# Fitting a nanobody to a DUF424 family protein

A surface that mixes oily and polar groups asks two things of a binder: cover the hydrocarbon closely, and leave no buried polar group without a partner. This site on a DUF424 family protein from Thermofilum is such a surface, with aromatic and aliphatic side chains beside charged residues and exposed strand backbone. All structures and binding effects described here are computed predictions rather than experimental measurements.

Target sequence: MPASNFLVTEGEVSLILRVHREQGYTIVAICDKELLGRTIVQGDLQLHISEEFFAGDEVDAHDVREIAERISTADSVVAFGEKACKALQRIYPSVSEAVVTVGGVPHVQVFRTLIE

Starting nanobody: QVQLVESGGGSVQAGGSLRLSCAASGQTSSIFVMGWFRQAPGKEREGVAALSILMGSTYYADSVKGRFTVSLDNAKNTVYLQMNSLKPEDTALYYCAASRIFRVFYMPESEVDYWGQGTQVTVSA

The two are predicted to dock like this:
């Protein structure tokens, strides 16, 4: 947790981070806390930010060391939300080139081979 | 070590409907994306629809949006392609495909690890 004079409110800086491990393949799913459970709509697309996929640990969006440690073994990272995407950009600046917008929500998917 | 078996192909008049099924067996826990490709005579194979199993998100080629729906029955390890408002241009050999690479929105052909044998769909004017 950051050493700060200010208390960080849960809703302003919180991410939800979930690790999926399937047959030796690791996916880290990160979203802004306020997005969990919402449905993103763009035209005919409806994408649910589901608890089944995203529910996990609450993490401070500015805790670069913790987030970097949590994604260090990931084969892929999926992020939804402005805070989640910016947190990845702080770790991997080239992520900024891959961020797209889905229904007004920033999104990026990063693969380990692209990072290295 | 994953086998994909398609069914449901056939002949239909334009405007009709067909439902394709793809049953997956074997080590299916390693599959992250399933979907459908098609190849018309003299054409390159093209992606039609894909479903990301863990996330539940779907992708459709522009030529089929609003007419085709991909869905999954997890209990049967079976992916479906519901094809409505069929056109003669939809005539093709349809292949079920599966990938061990996780993606949110689509399945590039280069990432397909397993293919079905193909099922013919013929749409007459």
């Amino acid at each position: 947790m950051p050493a700060s004079n200010f208390l960080v409110t849960e809703g302003e800086v919180s991410l939800i981070l979930r690790v999926h491990r399937e047959q030796g393949y690791t996916i880290v799913a990160i979203c802004d806390k306020e997005l969990l459970g919402r449905t993103i709509v763009q035209g005919d697309l409806q994408l649910h930010i589901s608890e089944e996929f995203f529910a996990g640990d609450e993490v401070d969006a500015h805790d670069v060391r913790e987030i970097a440690e949590r994604i260090s073994t990931a084969d892929s990272v999926v992020a939804f939300g402005e805070k989640a995407c910016k947190a990845l950009q702080r770790i991997y600046p080239s992520v900024s080139e891959a961020v797209v917008t889905v229904g007004g929500v920033p999104h990026v998917q990063v693969f380990r081979t692209l990072i290295e | 070590q994953v086998q994909l078996v398609e069914s449901g192909g056939g002949s239909v008049q334009a405007g009709g409907s067909l439902r394709l099924s793809c049953a997956a067996s074997g080590q299916t826990s390693s599959i992250f994306v399933m979907g459908w490709f098609r190849q018309a005579p003299g054409k390159e194979r093209e992606g039609v629809a894909a479903l990301s199993i863990l996330m539940g998100s779907t992708y459709y080629a522009d030529s089929v949006k609003g007419r085709f729906t991909v869905s999954l029955d997890n209990a049967k390890n079976t992916v479906y392609l519901q094809m409505n408002s069929l056109k003669p241009e939809d005539t093709a050999l349809y292949y079920c495909a599966a990938s061990r690479i996780f993606r949110v929105f689509y399945m590039p052909e280069s990432e397909v690890d397993y293919w079905g044998q193909g099922t013919q769909v013929t749409v007459s004017a």

Residues are numbered sequentially along each chain, not by an antibody scheme. At the start, the binder's CDR1 loop lies by target E22, Q23, Y25 and I27, and CDR2 meets target L47, F53, F54 and F80. CDR3 stretches across the target's strands, with backbone hydrogen bonds to Q109. Each design alters the running best, initially this starting nanobody.

## 1. S52->N and L54->Q

With S52->N and L54->Q in CDR2, the predicted affinity of the binder for the target rises. Binder position 52 has no lasting contact before or after, and Q54 rests against target F53 as leucine did.

The differences lie nearby. Binder M55 gains a backbone hydrogen bond with target H48, and binder S57 replaces it against target L47, while CDR1 loses contacts with target E22 and Q23. CDR2 may be better seated, though neither change can be credited alone. Both are carried forward.

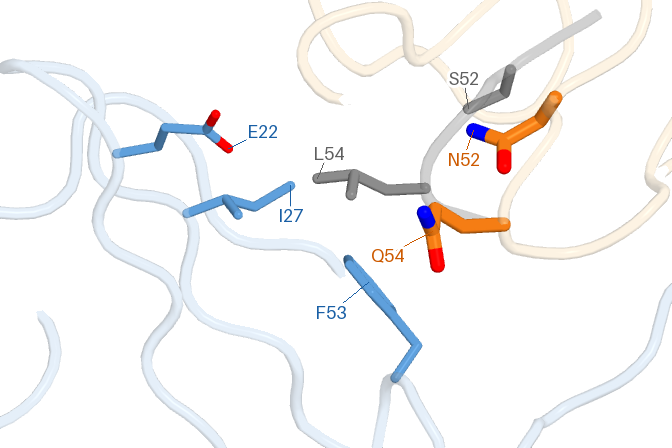
Binder L54->Q and S52->N with target E22, I27 and F53, showing old side chains in gray, new ones in orange and target residues in blue. The close-ups each come from a single predicted structure, whose polar contacts are dashed; the discussion ignores those that don't recur across predictions.

## 2. F105->K

In terms of predicted binding, F105->K in CDR3 is a step backward from the running best. The phenyl ring covers target L45, L47, V102 and H107, whereas lysine only grazes L45. The binder shifts, gaining CDR1 contacts but pulling its F102 away from target I27 and F53. A flexible, charged chain is probably a poor cover for this largely oily patch, and F105 stays.

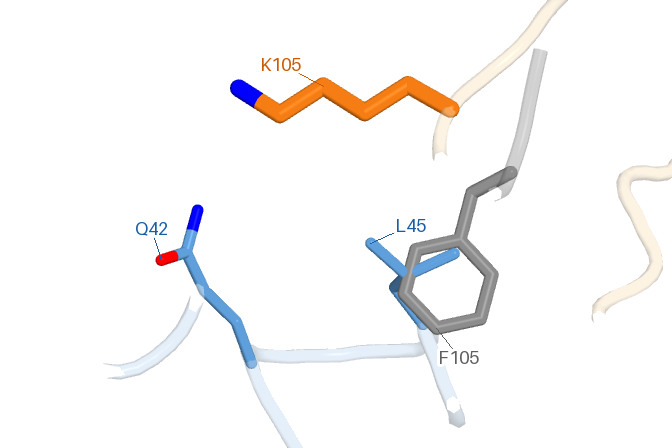
Binder F105->K with target Q42 and L45, the old binder overlaid on the new pose.

## 3. S57->T and M107->I

With S57->T and M107->I, the binder is predicted to rank far below the running best. Beforehand, binder S57 touches target L47, while binder M107, in CDR3, has no persistent contact. Afterward, no reliable bound arrangement emerges. Both new side chains branch next to the backbone and could disturb their loops, but their effects cannot be separated.

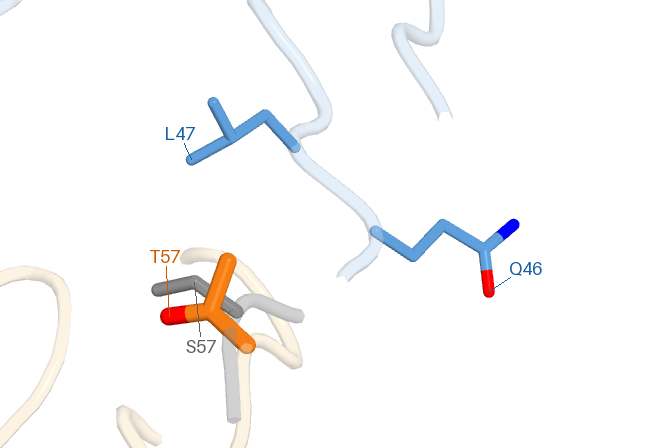
Binder S57->T with target Q46 and L47.

## 4. Q54->I

Q54->I, compared with the running best, produces much looser predicted binding. The glutamine lies against target F53, and with isoleucine the binder cannot be placed with confidence. Leucine makes the same contact in the starting design, so hydrophobicity alone is an unlikely cause. Isoleucine's branch beside the backbone may not suit this part of CDR2.

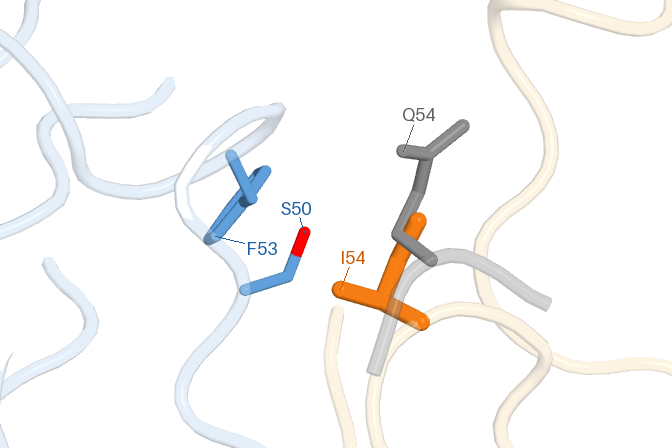
Binder Q54->I with target S50 and F53.

## 5. S29->T and R103->K

With S29->T and R103->K, the predicted affinity falls sharply. In the running best, binder S29 brushes target E22 and binder R103 lies against target F111; the new design has no dependable docked position. Lysine keeps the charge but lacks arginine's flat guanidinium group, which can stack on an aromatic ring. That loss may matter, although the threonine could also be responsible.

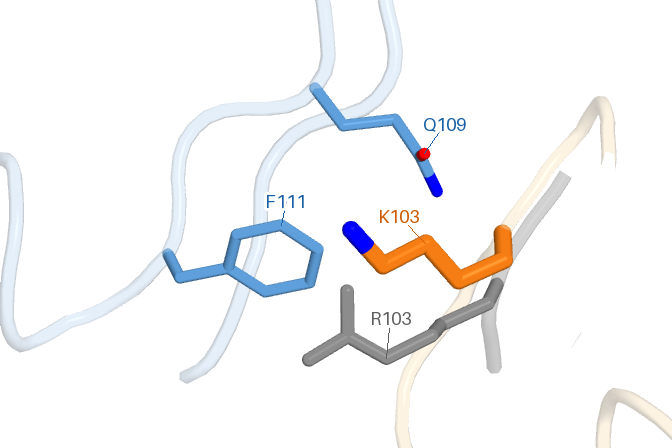
Binder R103->K with target Q109 and F111.

## 6. M55->N

For predicted binding, M55->N is a long step backward. Binder M55 presses its side chain against target F54 and F80 while its backbone bonds to target H48. With asparagine, the model settles on no convincing complex. A short, polar amide probably cannot replace a flexible, hydrophobic chain among these rings.

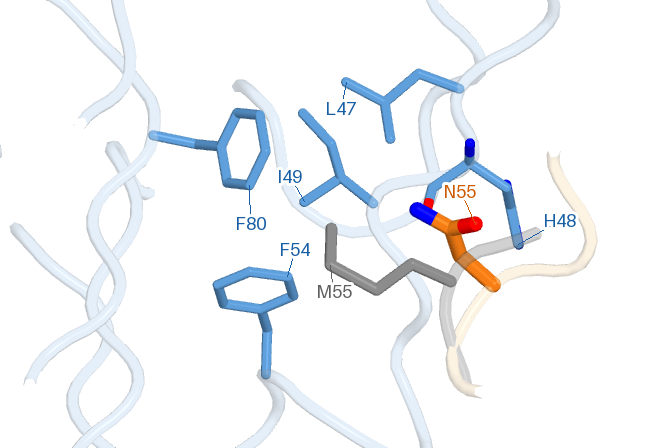
Binder M55->N with target L47, H48, I49, F54 and F80.

## 7. R103->H

With R103->H, the binder is expected to rank well below the running best. Histidine still touches target F111, so the contacts do not explain the large drop. Arginine's reach and positive charge may both count, since histidine is shorter and mostly neutral. Here the change stands alone, which ties the loss to binder position 103.

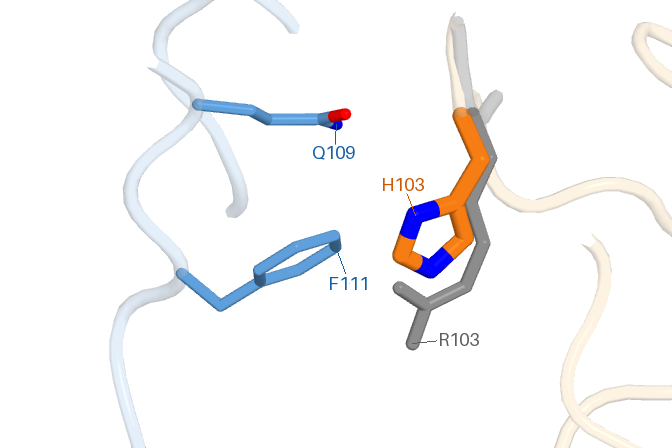
Binder R103->H with target Q109 and F111.

## 8. V104->L

V104->L produces far looser modelled binding than the running best. Binder V104 contacts target F80 and H107 and bonds through its backbone to target Q109. Leucine keeps H107 but trades the others for target L47.

Its neighbors change too: binder F105 loses target L47 and H107, and binder F102 loses target I27, despite new contacts elsewhere. The larger side chain appears to crowd a space sized for valine.

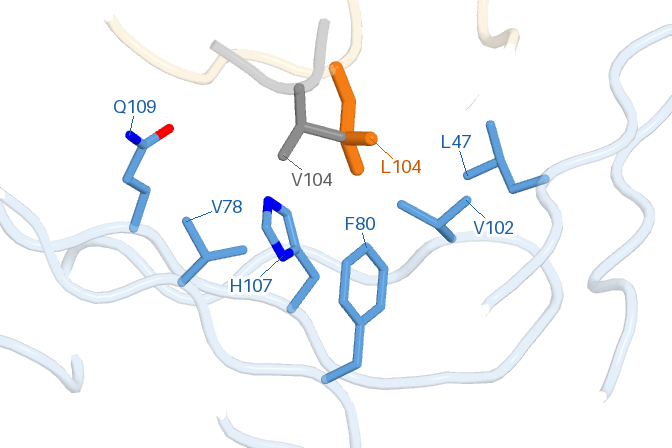
Binder V104->L with target L47, V78, F80, V102, H107 and Q109.

## 9. F32->H

With F32->H in CDR1, the predicted affinity rises greatly. In the running best, the phenylalanine only skims target F53. Histidine forms a hydrogen bond with target E22 and sits against target I27.

The imidazole ring seems suited to this boundary, offering a flat face to the hydrocarbon and a donor to the carboxylate. The gain comes even though binder V104 loses its backbone bond to target Q109. H32 joins N52 and Q54 in the running best.

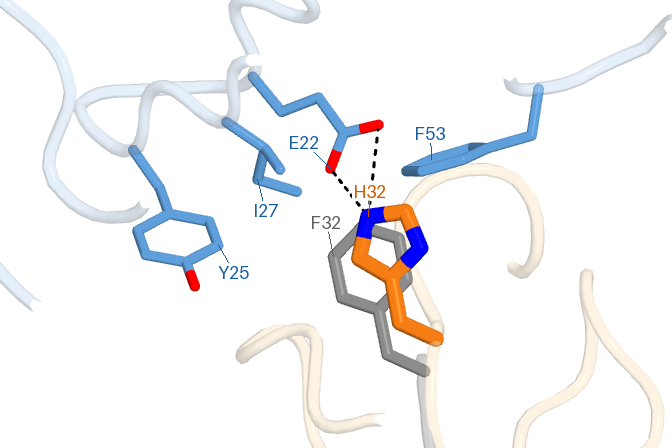
Binder F32->H with target E22, Y25, I27 and F53.

## 10. S30->G and F102->N

In terms of computed binding, S30->G with F102->N is a major step backward. Binder S30 has only a faint contact with target E22, and glycine has no steady one. Binder F102 spans target I27, F53 and V78, with backbone bonds to target Y25 and Q109. Asparagine retains only I27 and Q109.

Binder H32 and M55 also lose their hydrogen bonds, and new ones from binder S29 and T58 do not compensate. Removing the ring is a plausible cause, but glycine may also loosen CDR1.

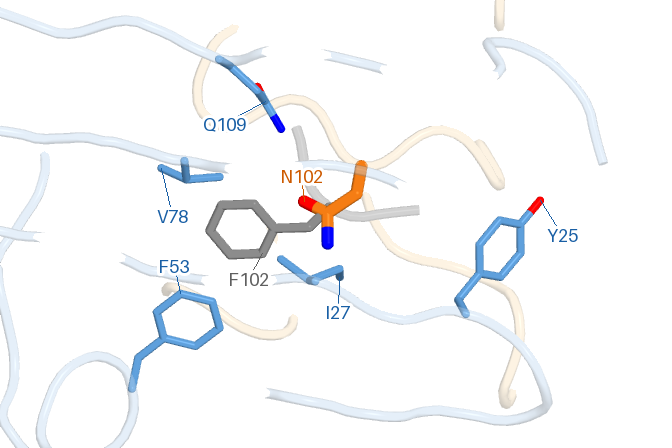
Binder F102->N with target Y25, I27, F53, V78 and Q109.

## 11. F102->L and R103->G

With F102->L and R103->G, the binder is predicted to fall far behind the running best, and no trustworthy binding geometry remains. Leucine offers less surface than phenylalanine to target I27, F53 and V78. Glycine removes the side chain that meets target F111 and makes CDR3 more flexible. Either change could account for the loss.

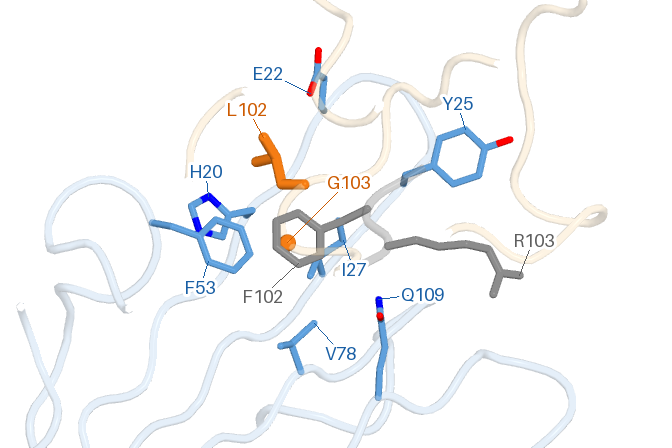
Binder F102->L and R103->G with target H20, E22, Y25, I27, F53, V78 and Q109.

## 12. S57->Q and V104->I

S57->Q with V104->I produces looser predicted binding than the running best. Binder Q57 still meets target L47, and binder I104 adds target V78 to the existing F80 contact. However, binder M55 moves from target F80 toward F53 and loses its bond with H48, while binder I101 leaves target Y25. Extra bulk at either changed position may displace CDR2, outweighing the contacts gained here and in CDR1.

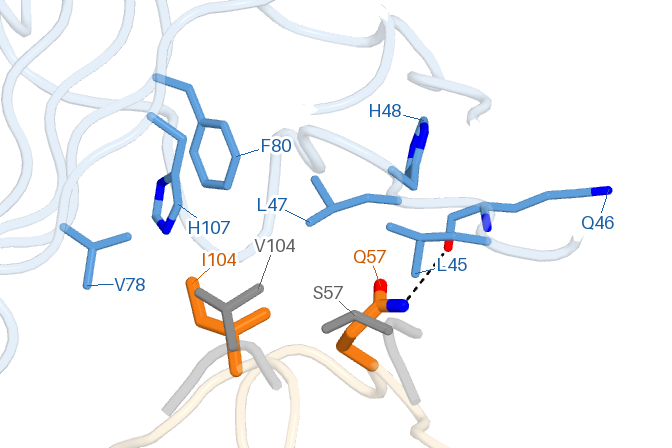
Binder V104->I and S57->Q with target L45, Q46, L47, H48, V78, F80 and H107.

## 13. Q54->Y and R103->Y

With Q54->Y and R103->Y, the expected affinity falls steeply. In the current running best, binder Q54 touches target F53 and also makes a backbone bond to target S50, while binder R103 meets target F111. With the tyrosines, the binder's position becomes uncertain. Placing rings opposite rings looks attractive, but one or both may be too bulky or rigid, and the arginine's charge is gone.

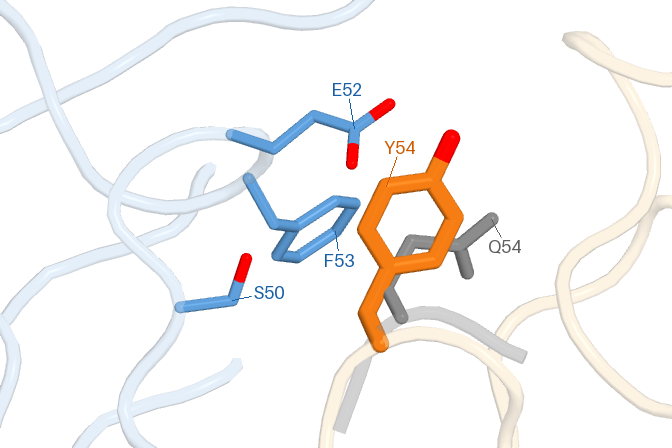
Binder Q54->Y with target S50, E52 and F53.

## 14. Q54->I and R100->W

For modelled binding, Q54->I with R100->W is a large step back from the running best. Binder I54 keeps target F53 but lacks the backbone bond to S50. In CDR3, W100 settles against target Y25, which arginine only grazes, along with Q23.

Meanwhile, binder H32 loses target E22 and I27, and binder F102 loses its bond to target Y25. Tryptophan may crowd this region, but isoleucine is already unfavorable alone in design 4, so the tryptophan's own effect is unclear.

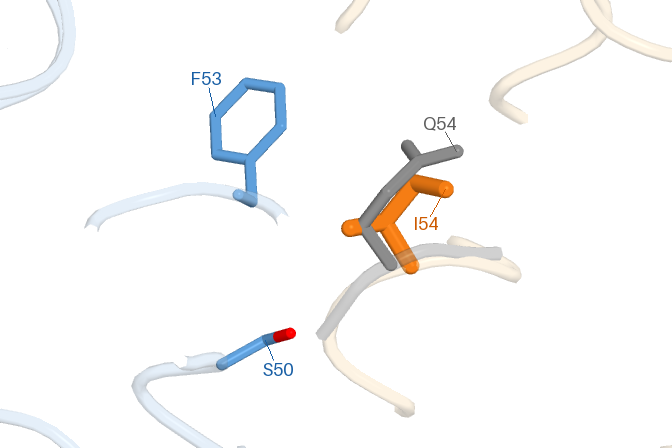
Binder Q54->I with target S50 and F53.

## 15. T58->I and F102->H

With T58->I and F102->H, the binder ranks far below the running best in predicted binding. Binder position 58, in CDR2, stays at the fringe near target L45. Binder H102 keeps target I27, F53 and the Q109 bond, but loses V78 and the Y25 bond.

A smaller, polar ring probably suits this hydrophobic hollow poorly, though I58 may contribute. Unlike at binder position 32, the histidine side chain finds no hydrogen-bond partner on the target.

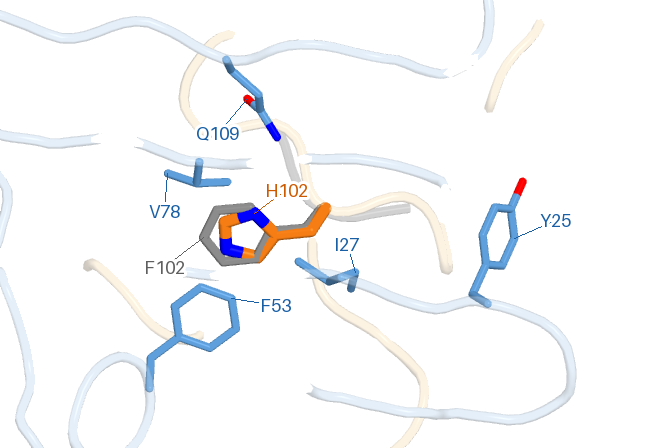
Binder F102->H with target Y25, I27, F53, V78 and Q109.

## 16. M55->Q

M55->Q produces much looser predicted binding than the running best. Glutamine preserves the contacts with target F54 and F80 and the backbone bond with H48. Elsewhere, binder F102 loses its bond to target Y25, while binder V104 regains its bond to target Q109.

So small a rearrangement hardly explains the drop. Together with design 6, the result suggests that burying a polar amide here is costly even when its length resembles methionine's.

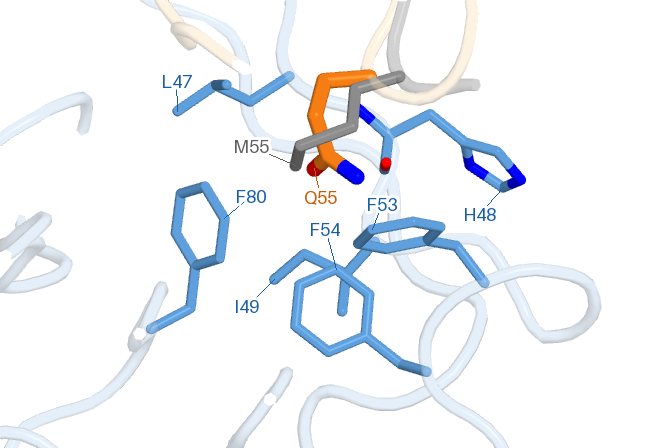
Binder M55->Q with target L47, H48, I49, F53, F54 and F80.

## The resulting nanobody

The best overall is design 9, which carries F32->H, S52->N and L54->Q. Its predicted binding is far better than that of the starting nanobody, and its interface is modelled with moderate confidence.

Final sequence: QVQLVESGGGSVQAGGSLRLSCAASGQTSSIHVMGWFRQAPGKEREGVAALNIQMGSTYYADSVKGRFTVSLDNAKNTVYLQMNSLKPEDTALYYCAASRIFRVFYMPESEVDYWGQGTQVTVSA

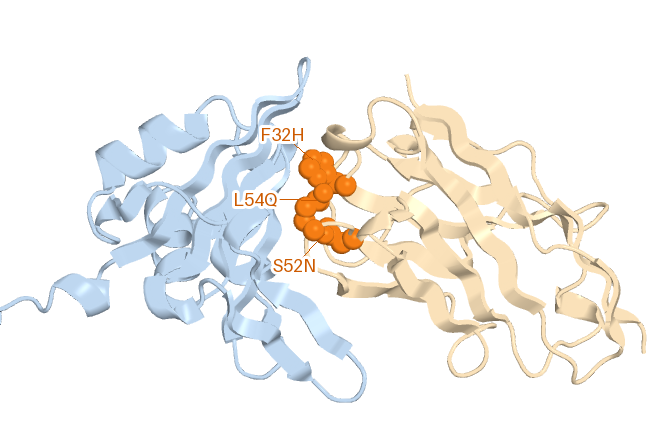
The whole final complex, with the target in pale blue, the binder in pale orange and side chains that differ from the start as orange spheres.

## What this target wants from a binder

The predictions favor hydrophobic side chains of the appropriate size across the core. Binder M55 covers target F54 and F80, compact V104 also meets F80, and F105 covers target L45, L47 and V102. Binder F102 bridges target I27, F53 and V78, although its replacements are only tested alongside other changes. Binder I101 rests on target Y25, and arginine is preferred at binder 103, against target F111.

Around that core, they favor polar residues: histidine at binder 32 for target E22 and I27, glutamine at binder 54 (introduced together with N52) beside target F53, and a small serine at binder 57 against target L47. Backbone bonds from CDR2 to target H48 and S50, and from binder F102 to target Y25 and Q109, appear to hold the loops in register.

The predictions argue against amides at binder 55, lysine at 105, histidine at 103, isoleucine at 54 and extra bulk at 104. Keeping a contact, or adding one, is not enough when the side chain's chemistry mismatches its surroundings or its shape displaces a neighbor.